A methionine on one of the target's strands lies beneath a row of binder side chains, on a face otherwise rich in threonines. The target is a phage head-tail adapter protein from Bacillales, and the binder is a 75-residue minibinder that meets it with two helices. Every structure and every shift in binding described here comes from computation, not measurement.

Target sequence: MLHDEYPHTVTFQTLSKVPDGGGGFTELWTTKVMAQGFLDTPSSREIFEAQQLNNPLDRNFYFPYRTDIYPNMRCVYNNDGIIETYELIGKPQDQGGQREVMLVPLKLVK

Starting binder: NNEGGGEREEEELREKLEISLVPIENIIEAIEMIRRDARKLIESGKADRRLIRKVKQNAGMVTELTAEIIRVLNA

The two are predicted to dock like this:
């Protein structure tokens, strides 16, 4: 029971400067943390409403309380072999202030 | 000077390995989750679709994290 409803595994990545072998650096998105959570599925109504506002489709990711996920990261999800990459819309919020469940809105970027 | 080339290469490799330790630790955790979920499936004797899907997701994540390590080392 203890958070059995977190069926989705994602990673959160940051942009890292990686040595390039020539004295300089290459910027690569590298993983900082992995998280188990619930990535919701937009309904047909929510998809339609997002299109009416000329907004990319947003999803919500719910996960157990933690403080190591920041808004400048990106979220990567492997959807049955298809890699989906999301930007965070703001910092994760502690739902109800109980330090139990976090919510972060995500925007698909591909 | 000329003798500093080996130290620079060693320092760069060390930094790449340090960056790679993060996905390595996450791979270890993902494998542990796969093992735990596999044991649950065996013990239950039932084809629990949610657990099977979770094992597949975590296995796929291990693949992605492994590819990330290679990209960092080959940067």
């Amino acid at each position: 029971m203890l958070h059995d409803e977190y069926p989705h595994t994602v990673t959160f990545q940051t942009l890292s400067k990686v040595p390039d072998g020539g004295g300089g650096f290459t910027e690569l998105w590298t993983t900082k943390v992995m998280a188990q959570g619930f990535l919701d599925t937009p309904s047909s109504r929510e998809i339609f409403e997002a299109q009416q506002l000329n907004n990319p489709l947003d999803r919500n990711f719910y996960f157990p309380y933690r403080t190591d996920i920041y808004p400048n990261m990106r979220c990567v999800y492997n959807n049955d072999g298809i890699i989906e990459t999301y930007e965070l819309i703001g910092k994760p919020q502690d739902q109800g202030g109980q330090r139990e469940v976090m919510l972060v809105p995500l925007k698909l970027v591909k | 000077n000329n003798e500093g080339g080996g130290e620079r290469e060693e320092e760069e490799l060390r930094e790449k390995l340090e960056i790679s330790l993060v996905p390595i630790e996450n791979i270890i955790e993902a494998i542990e989750m796969i093992r735990r979920d596999a044991r649950k499936l065996i013990e239950s004797g039932k084809a629990d679709r949610r657990l099977i899907r979770k094992v597949k997701q975590n296995a796929g994540m291990v693949t992605e994290l492994t590819a990330e390590i290679i990209r960092v080392l080959n940067a």

At the outset, the binder's first helix runs from target V18 and P19 to that methionine, M34. Its second helix crosses target T9, T11, T30 and T31 and also reaches Y77, D80 and I83. Each design is built on the current lead, initially this starting binder.

The first design makes R71→M in the second helix, where the arginine only grazes target L28. The change is predicted to leave the complex about as stable as before. Methionine settles against L28, and binder N26 gains a hydrogen bond to the backbone of target M34, but these gains apparently count for little. R71 stays.

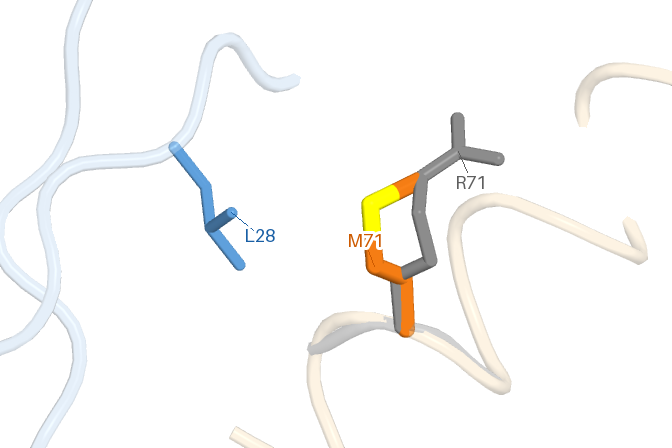
R71→M beside target L28, with the old side chain gray, the new one orange and the target blue. Dashes in these pictures mark polar contacts in a single prediction; the description keeps to bonds found in a majority of the models.

E68→I replaces a second-helix glutamate that rests against target T30 and T31 and hydrogen-bonds to both the backbone and side chain of T31. Adding it should make binding weaker. Isoleucine keeps only the T30 contact, which suggests that glutamate's close, polar fit against T31 matters.

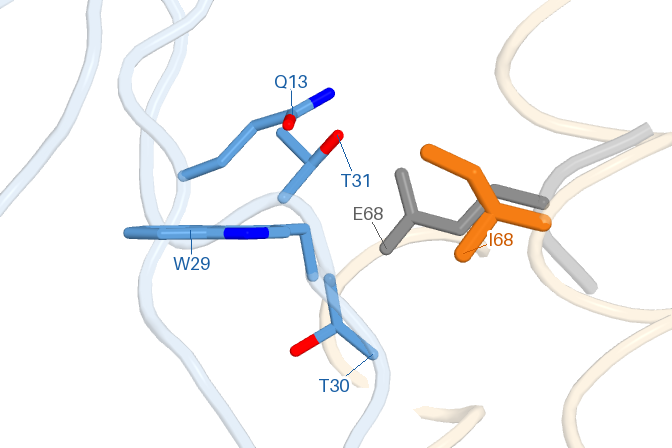
E68→I with target Q13, W29, T30 and T31.

Q57→V alters a second-helix glutamine that touches target H8 and Y77 and hydrogen-bonds to the backbone of T9. When it enters the current lead, predicted binding holds steady. Valine lies against H8 and T9, while the backbone of binder G60 bonds to target N78 and binder L65 meets target T11. Gains and losses may cancel, and the change is not kept.

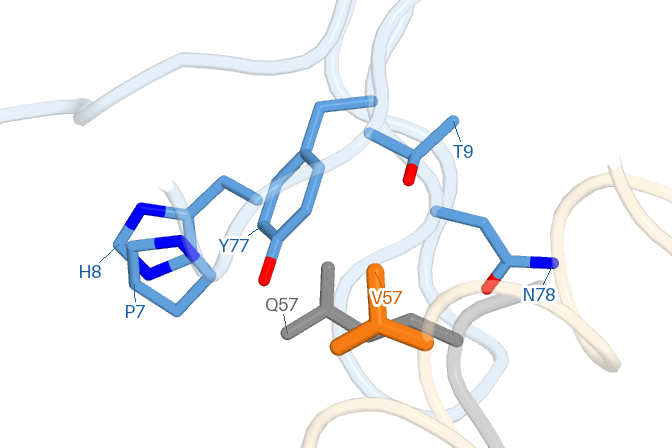
Q57→V among target H8, T9, Y77 and N78.

E29→L swaps a first-helix glutamate that leans on target M34. In the modelled comparison, the advantage goes to the current lead. Leucine hardly reaches M34, so its shorter, branched shape probably cannot reproduce the contact, however well a hydrophobic group might seem to suit methionine.

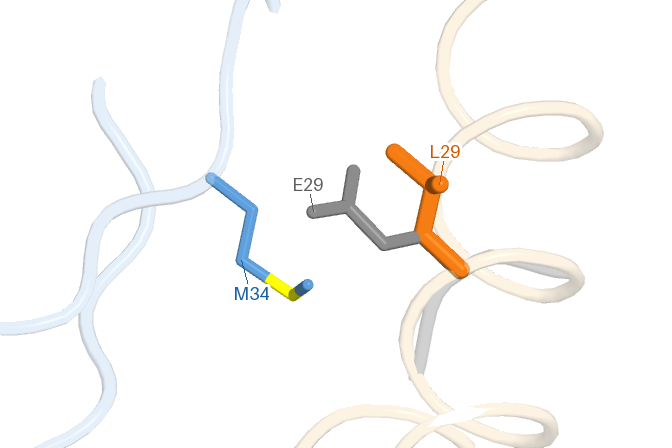
E29→L beside target M34.

V72→D puts a charge near the end of the second helix, where valine lightly brushes target V18, L28 and T30. Judged against the current lead, this design's predicted hold is far looser. No reliable binding arrangement emerges, so there are no new contacts to inspect. A carboxylate beside this largely nonpolar patch may be costly to strip of water.

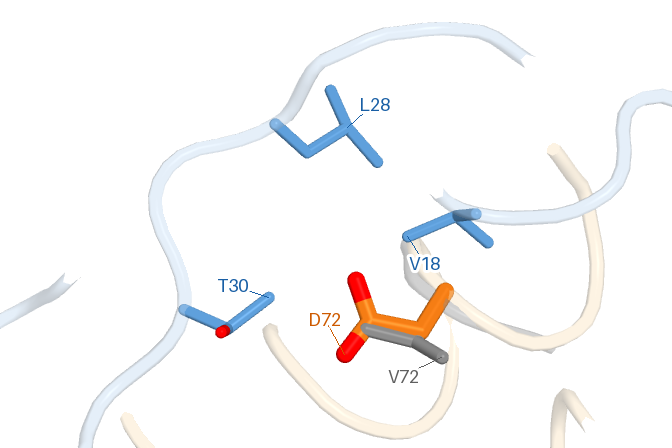
V72→D with target V18, L28 and T30.

E15→N/V72→A shrinks the same valine and replaces a first-helix glutamate that lies against target P19. The pair is predicted to destabilize the complex greatly, and the binder again cannot be placed with confidence. Lost nonpolar cover or asparagine's low helix propensity could contribute, but neither change can be blamed alone.

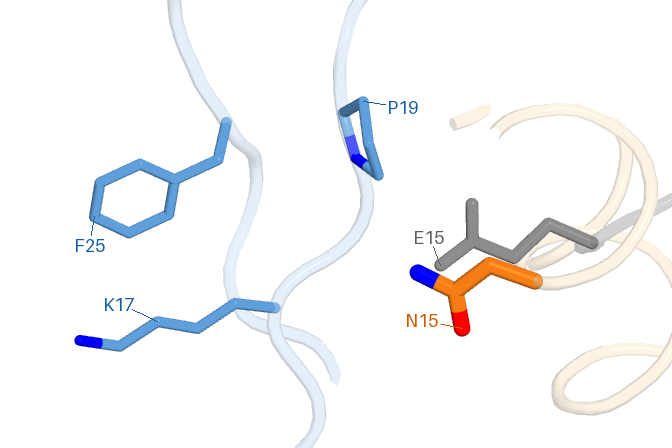
E15→N near target K17, P19 and F25.

Q57→N shortens by one carbon the glutamine that contacts target H8, T9 and Y77. This should make binding tighter, and the design becomes the current lead. Asparagine gives up H8 and T9 but both touches and hydrogen-bonds to Y77. The bond from binder G60 to target N78 also appears, but it accompanied valine without a net benefit, so the amide's bond to Y77 is the likelier explanation.

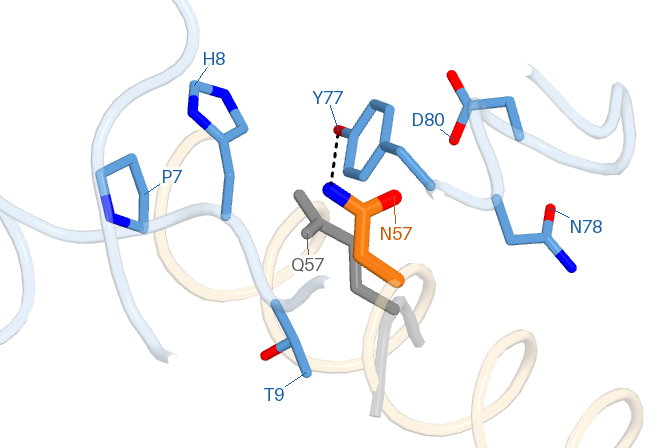
Q57→N among target H8, T9, Y77, N78 and D80.

I69→V trims a second-helix residue that has no lasting contact with the target. With it introduced, computed binding stays level. Valine makes no lasting contact either, so the missing methyl group probably matters little to the interface. I69 is retained.

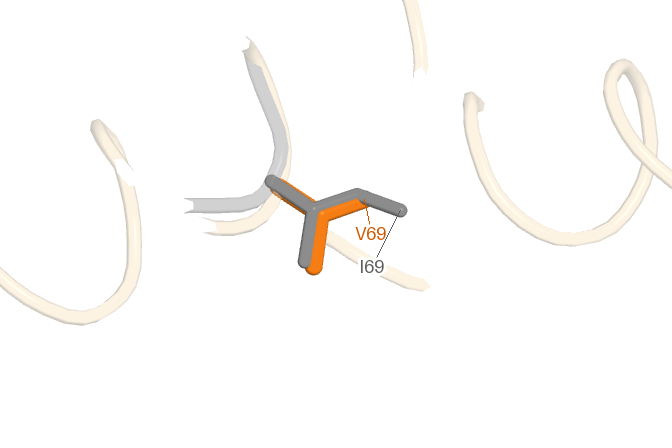
I69→V, with no target residue near enough to draw.

L65→Y enlarges a second-helix leucine that sits against target T31. The predicted advantage lies with the current lead. Tyrosine spans target T11, T31 and M34, but binder A30 loses target M34 and binder M61 loses target V10. The ring seems to win its contacts by crowding out its neighbours.

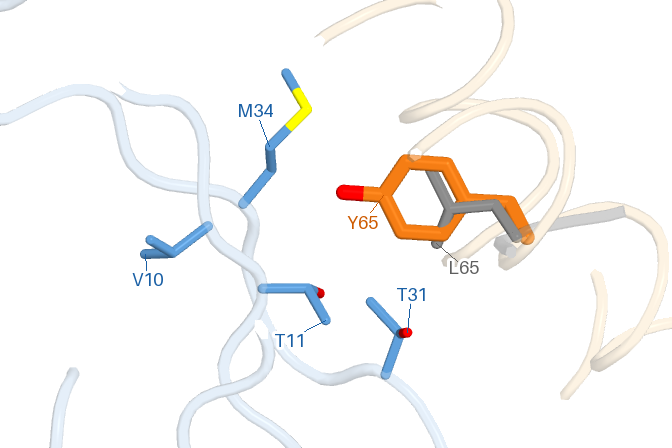
L65→Y with target V10, T11, T31 and M34.

E68→H returns to the glutamate that covers target T30 and T31 and bonds to the latter. Compared with the current lead, the modelled grip is looser. Histidine preserves the hydrogen bonds, yet neither it nor binder L65 nestles against T31 any longer. Taken with the isoleucine result, this suggests that the position needs glutamate's fit, and that hydrogen bonding alone is insufficient.

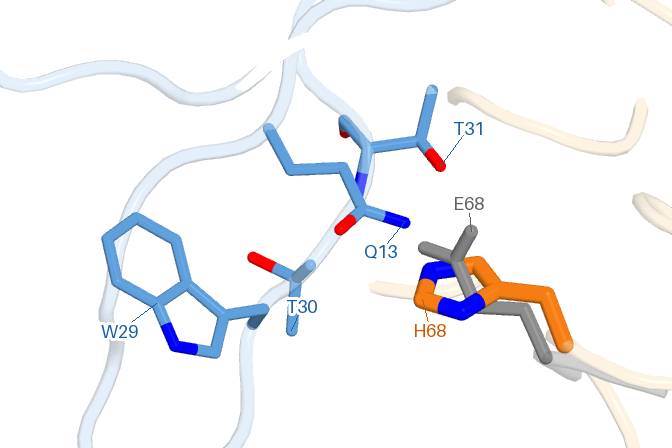
E68→H with target Q13, W29, T30 and T31.

V72→Y places an aromatic ring where valine skims target V18, L28 and T30. The expected outcome is a less stable complex. Tyrosine contacts T30 and bonds to the backbone of target T31, while binder E68 loses its contact with T30. The larger residue may intrude on space that the glutamate uses better.

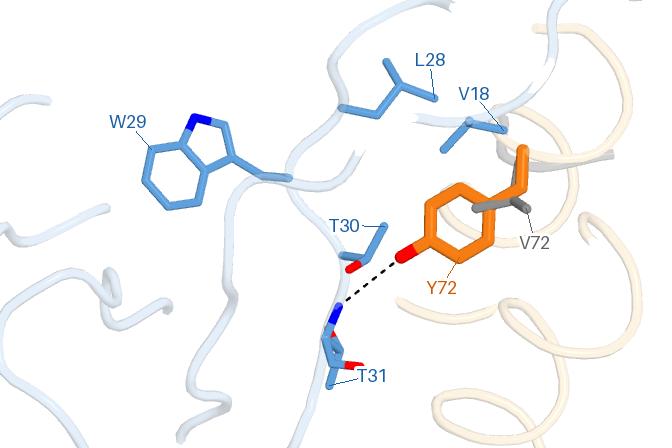
V72→Y among target V18, L28, T30 and T31.

N26→S shrinks a first-helix asparagine lying against target M34. Adding it should tighten binding, and it joins N57 in the current lead. Serine still touches M34, while binder M61 shifts from target T9 to Y77. A smaller side chain may let the helices seat differently, though the contacts do not clearly explain the gain.

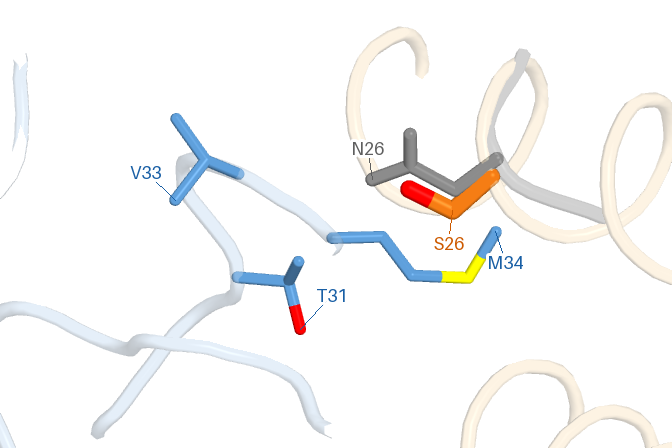
N26→S near target T31, V33 and M34.

E15→V/A30→L changes two first-helix residues, which touch target P19 and M34 respectively. When the pair enters the current lead, predicted binding improves, and both are carried forward. Each keeps its partner, and binder P23 now meets target T31. Binder R53 also rests against target D80, and the backbone bond to target N78 passes from binder G60 to N57. More nonpolar surface against proline and methionine plausibly helps, but the credit cannot be divided.

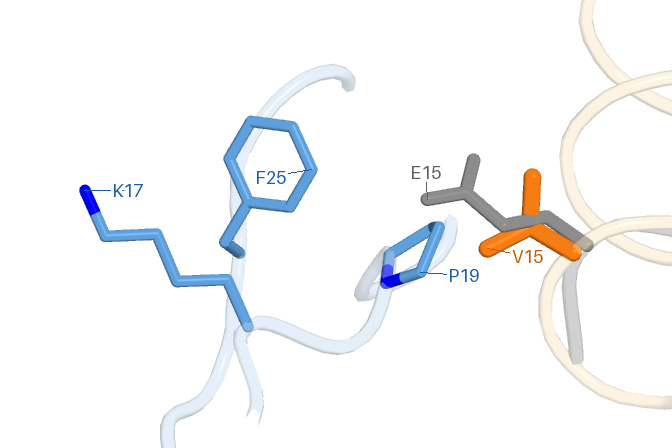
E15→V near target K17, P19 and F25.

A75→L extends the binder's terminal residue, which lies past the second helix and touches target V18. Against the current lead, the prediction is a tie. Leucine adds target T26 and L28, but contacts made by a presumably mobile chain end may be worth little. A75 stays.

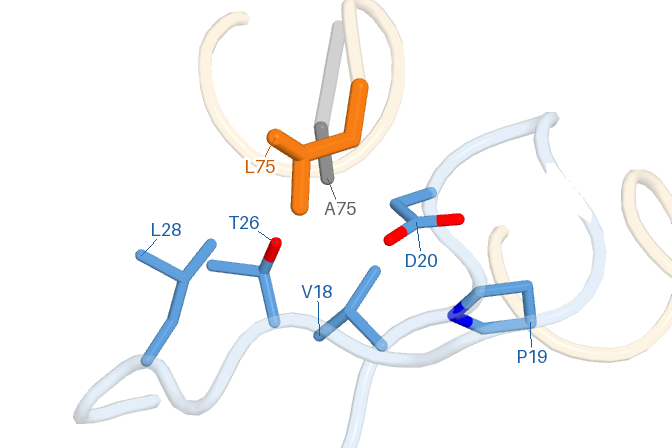
A75→L with target V18, T26 and L28.

V15→I adds a carbon to the binder valine facing target P19. The computed hold is neither firmer nor looser than the current lead's. Isoleucine touches the same proline and nothing new, so valine appears to be large enough and is kept.

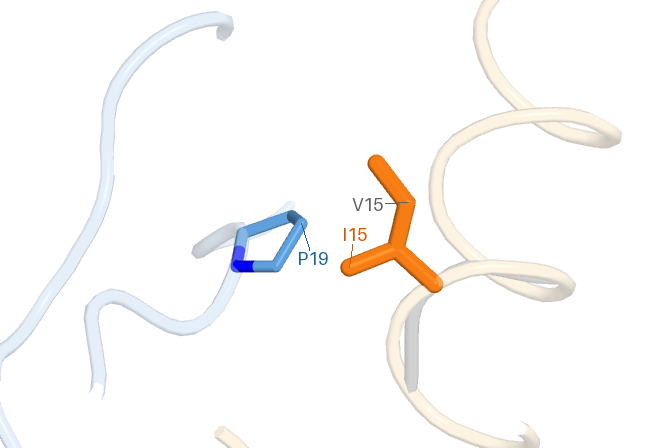
V15→I beside target P19.

K54→R/V62→I makes conservative swaps in the second helix, where the lysine just reaches target P7 and Q36 and the valine has no persistent target contact. The pair is predicted to leave the complex's stability unchanged. Arginine rests against P7, isoleucine remains unengaged, and binder L65 loses target T11. These small effects may offset each other, and neither change is adopted.

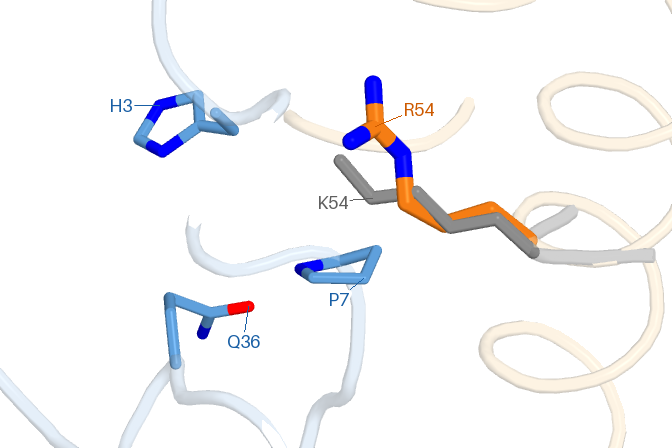
K54→R near target H3, P7 and Q36.

The best design overall carries E15→V/N26→S/A30→L/Q57→N. It is predicted to bind far better than the starting binder, and its interface is modelled with confidence.

Final binder: NNEGGGEREEEELRVKLEISLVPIESIIELIEMIRRDARKLIESGKADRRLIRKVKNNAGMVTELTAEIIRVLNA

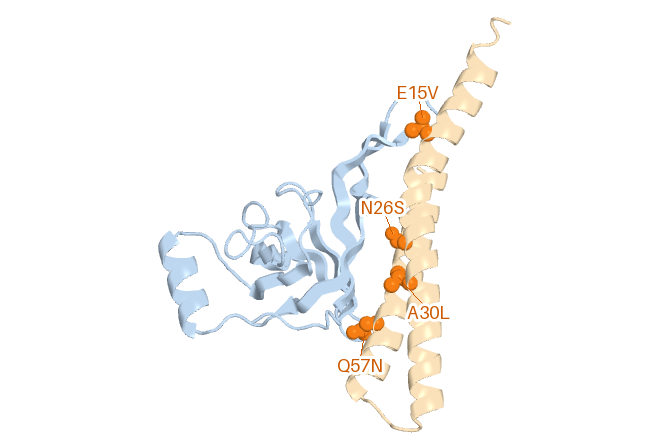
The final complex, with the target pale blue, the binder pale orange and the side chains that differ from the start as orange spheres.

On the binder's first helix, the predictions favor a compact nonpolar residue at position 15 against target P19, and serine 26, glutamate 29 and leucine 30 around target M34, though positions 15 and 30 show their benefit only as a pair. On the second helix they favor well-fitted polar groups. Binder N57 hydrogen-bonds to target Y77, N78 and D80 in the final model, and binder E68 both lies against and bonds to target T31. The salt bridge from binder R53 to target D80, the bond from binder N58 to target T9 and the contacts of binder M61 also belong to the interface, but their worth is untested.

Moderately sized nonpolar residues, leucine and valine, are favored at binder positions 65 and 72. The predictions argue against tyrosine at either, strongly against aspartate at 72, and against trading the glutamates at 29 and 68 for branched hydrophobic residues. Extra contact from binder positions 71 and 75 brings no predicted gain, so a side chain's fit with its neighbours appears to matter more here than how much of the target it touches.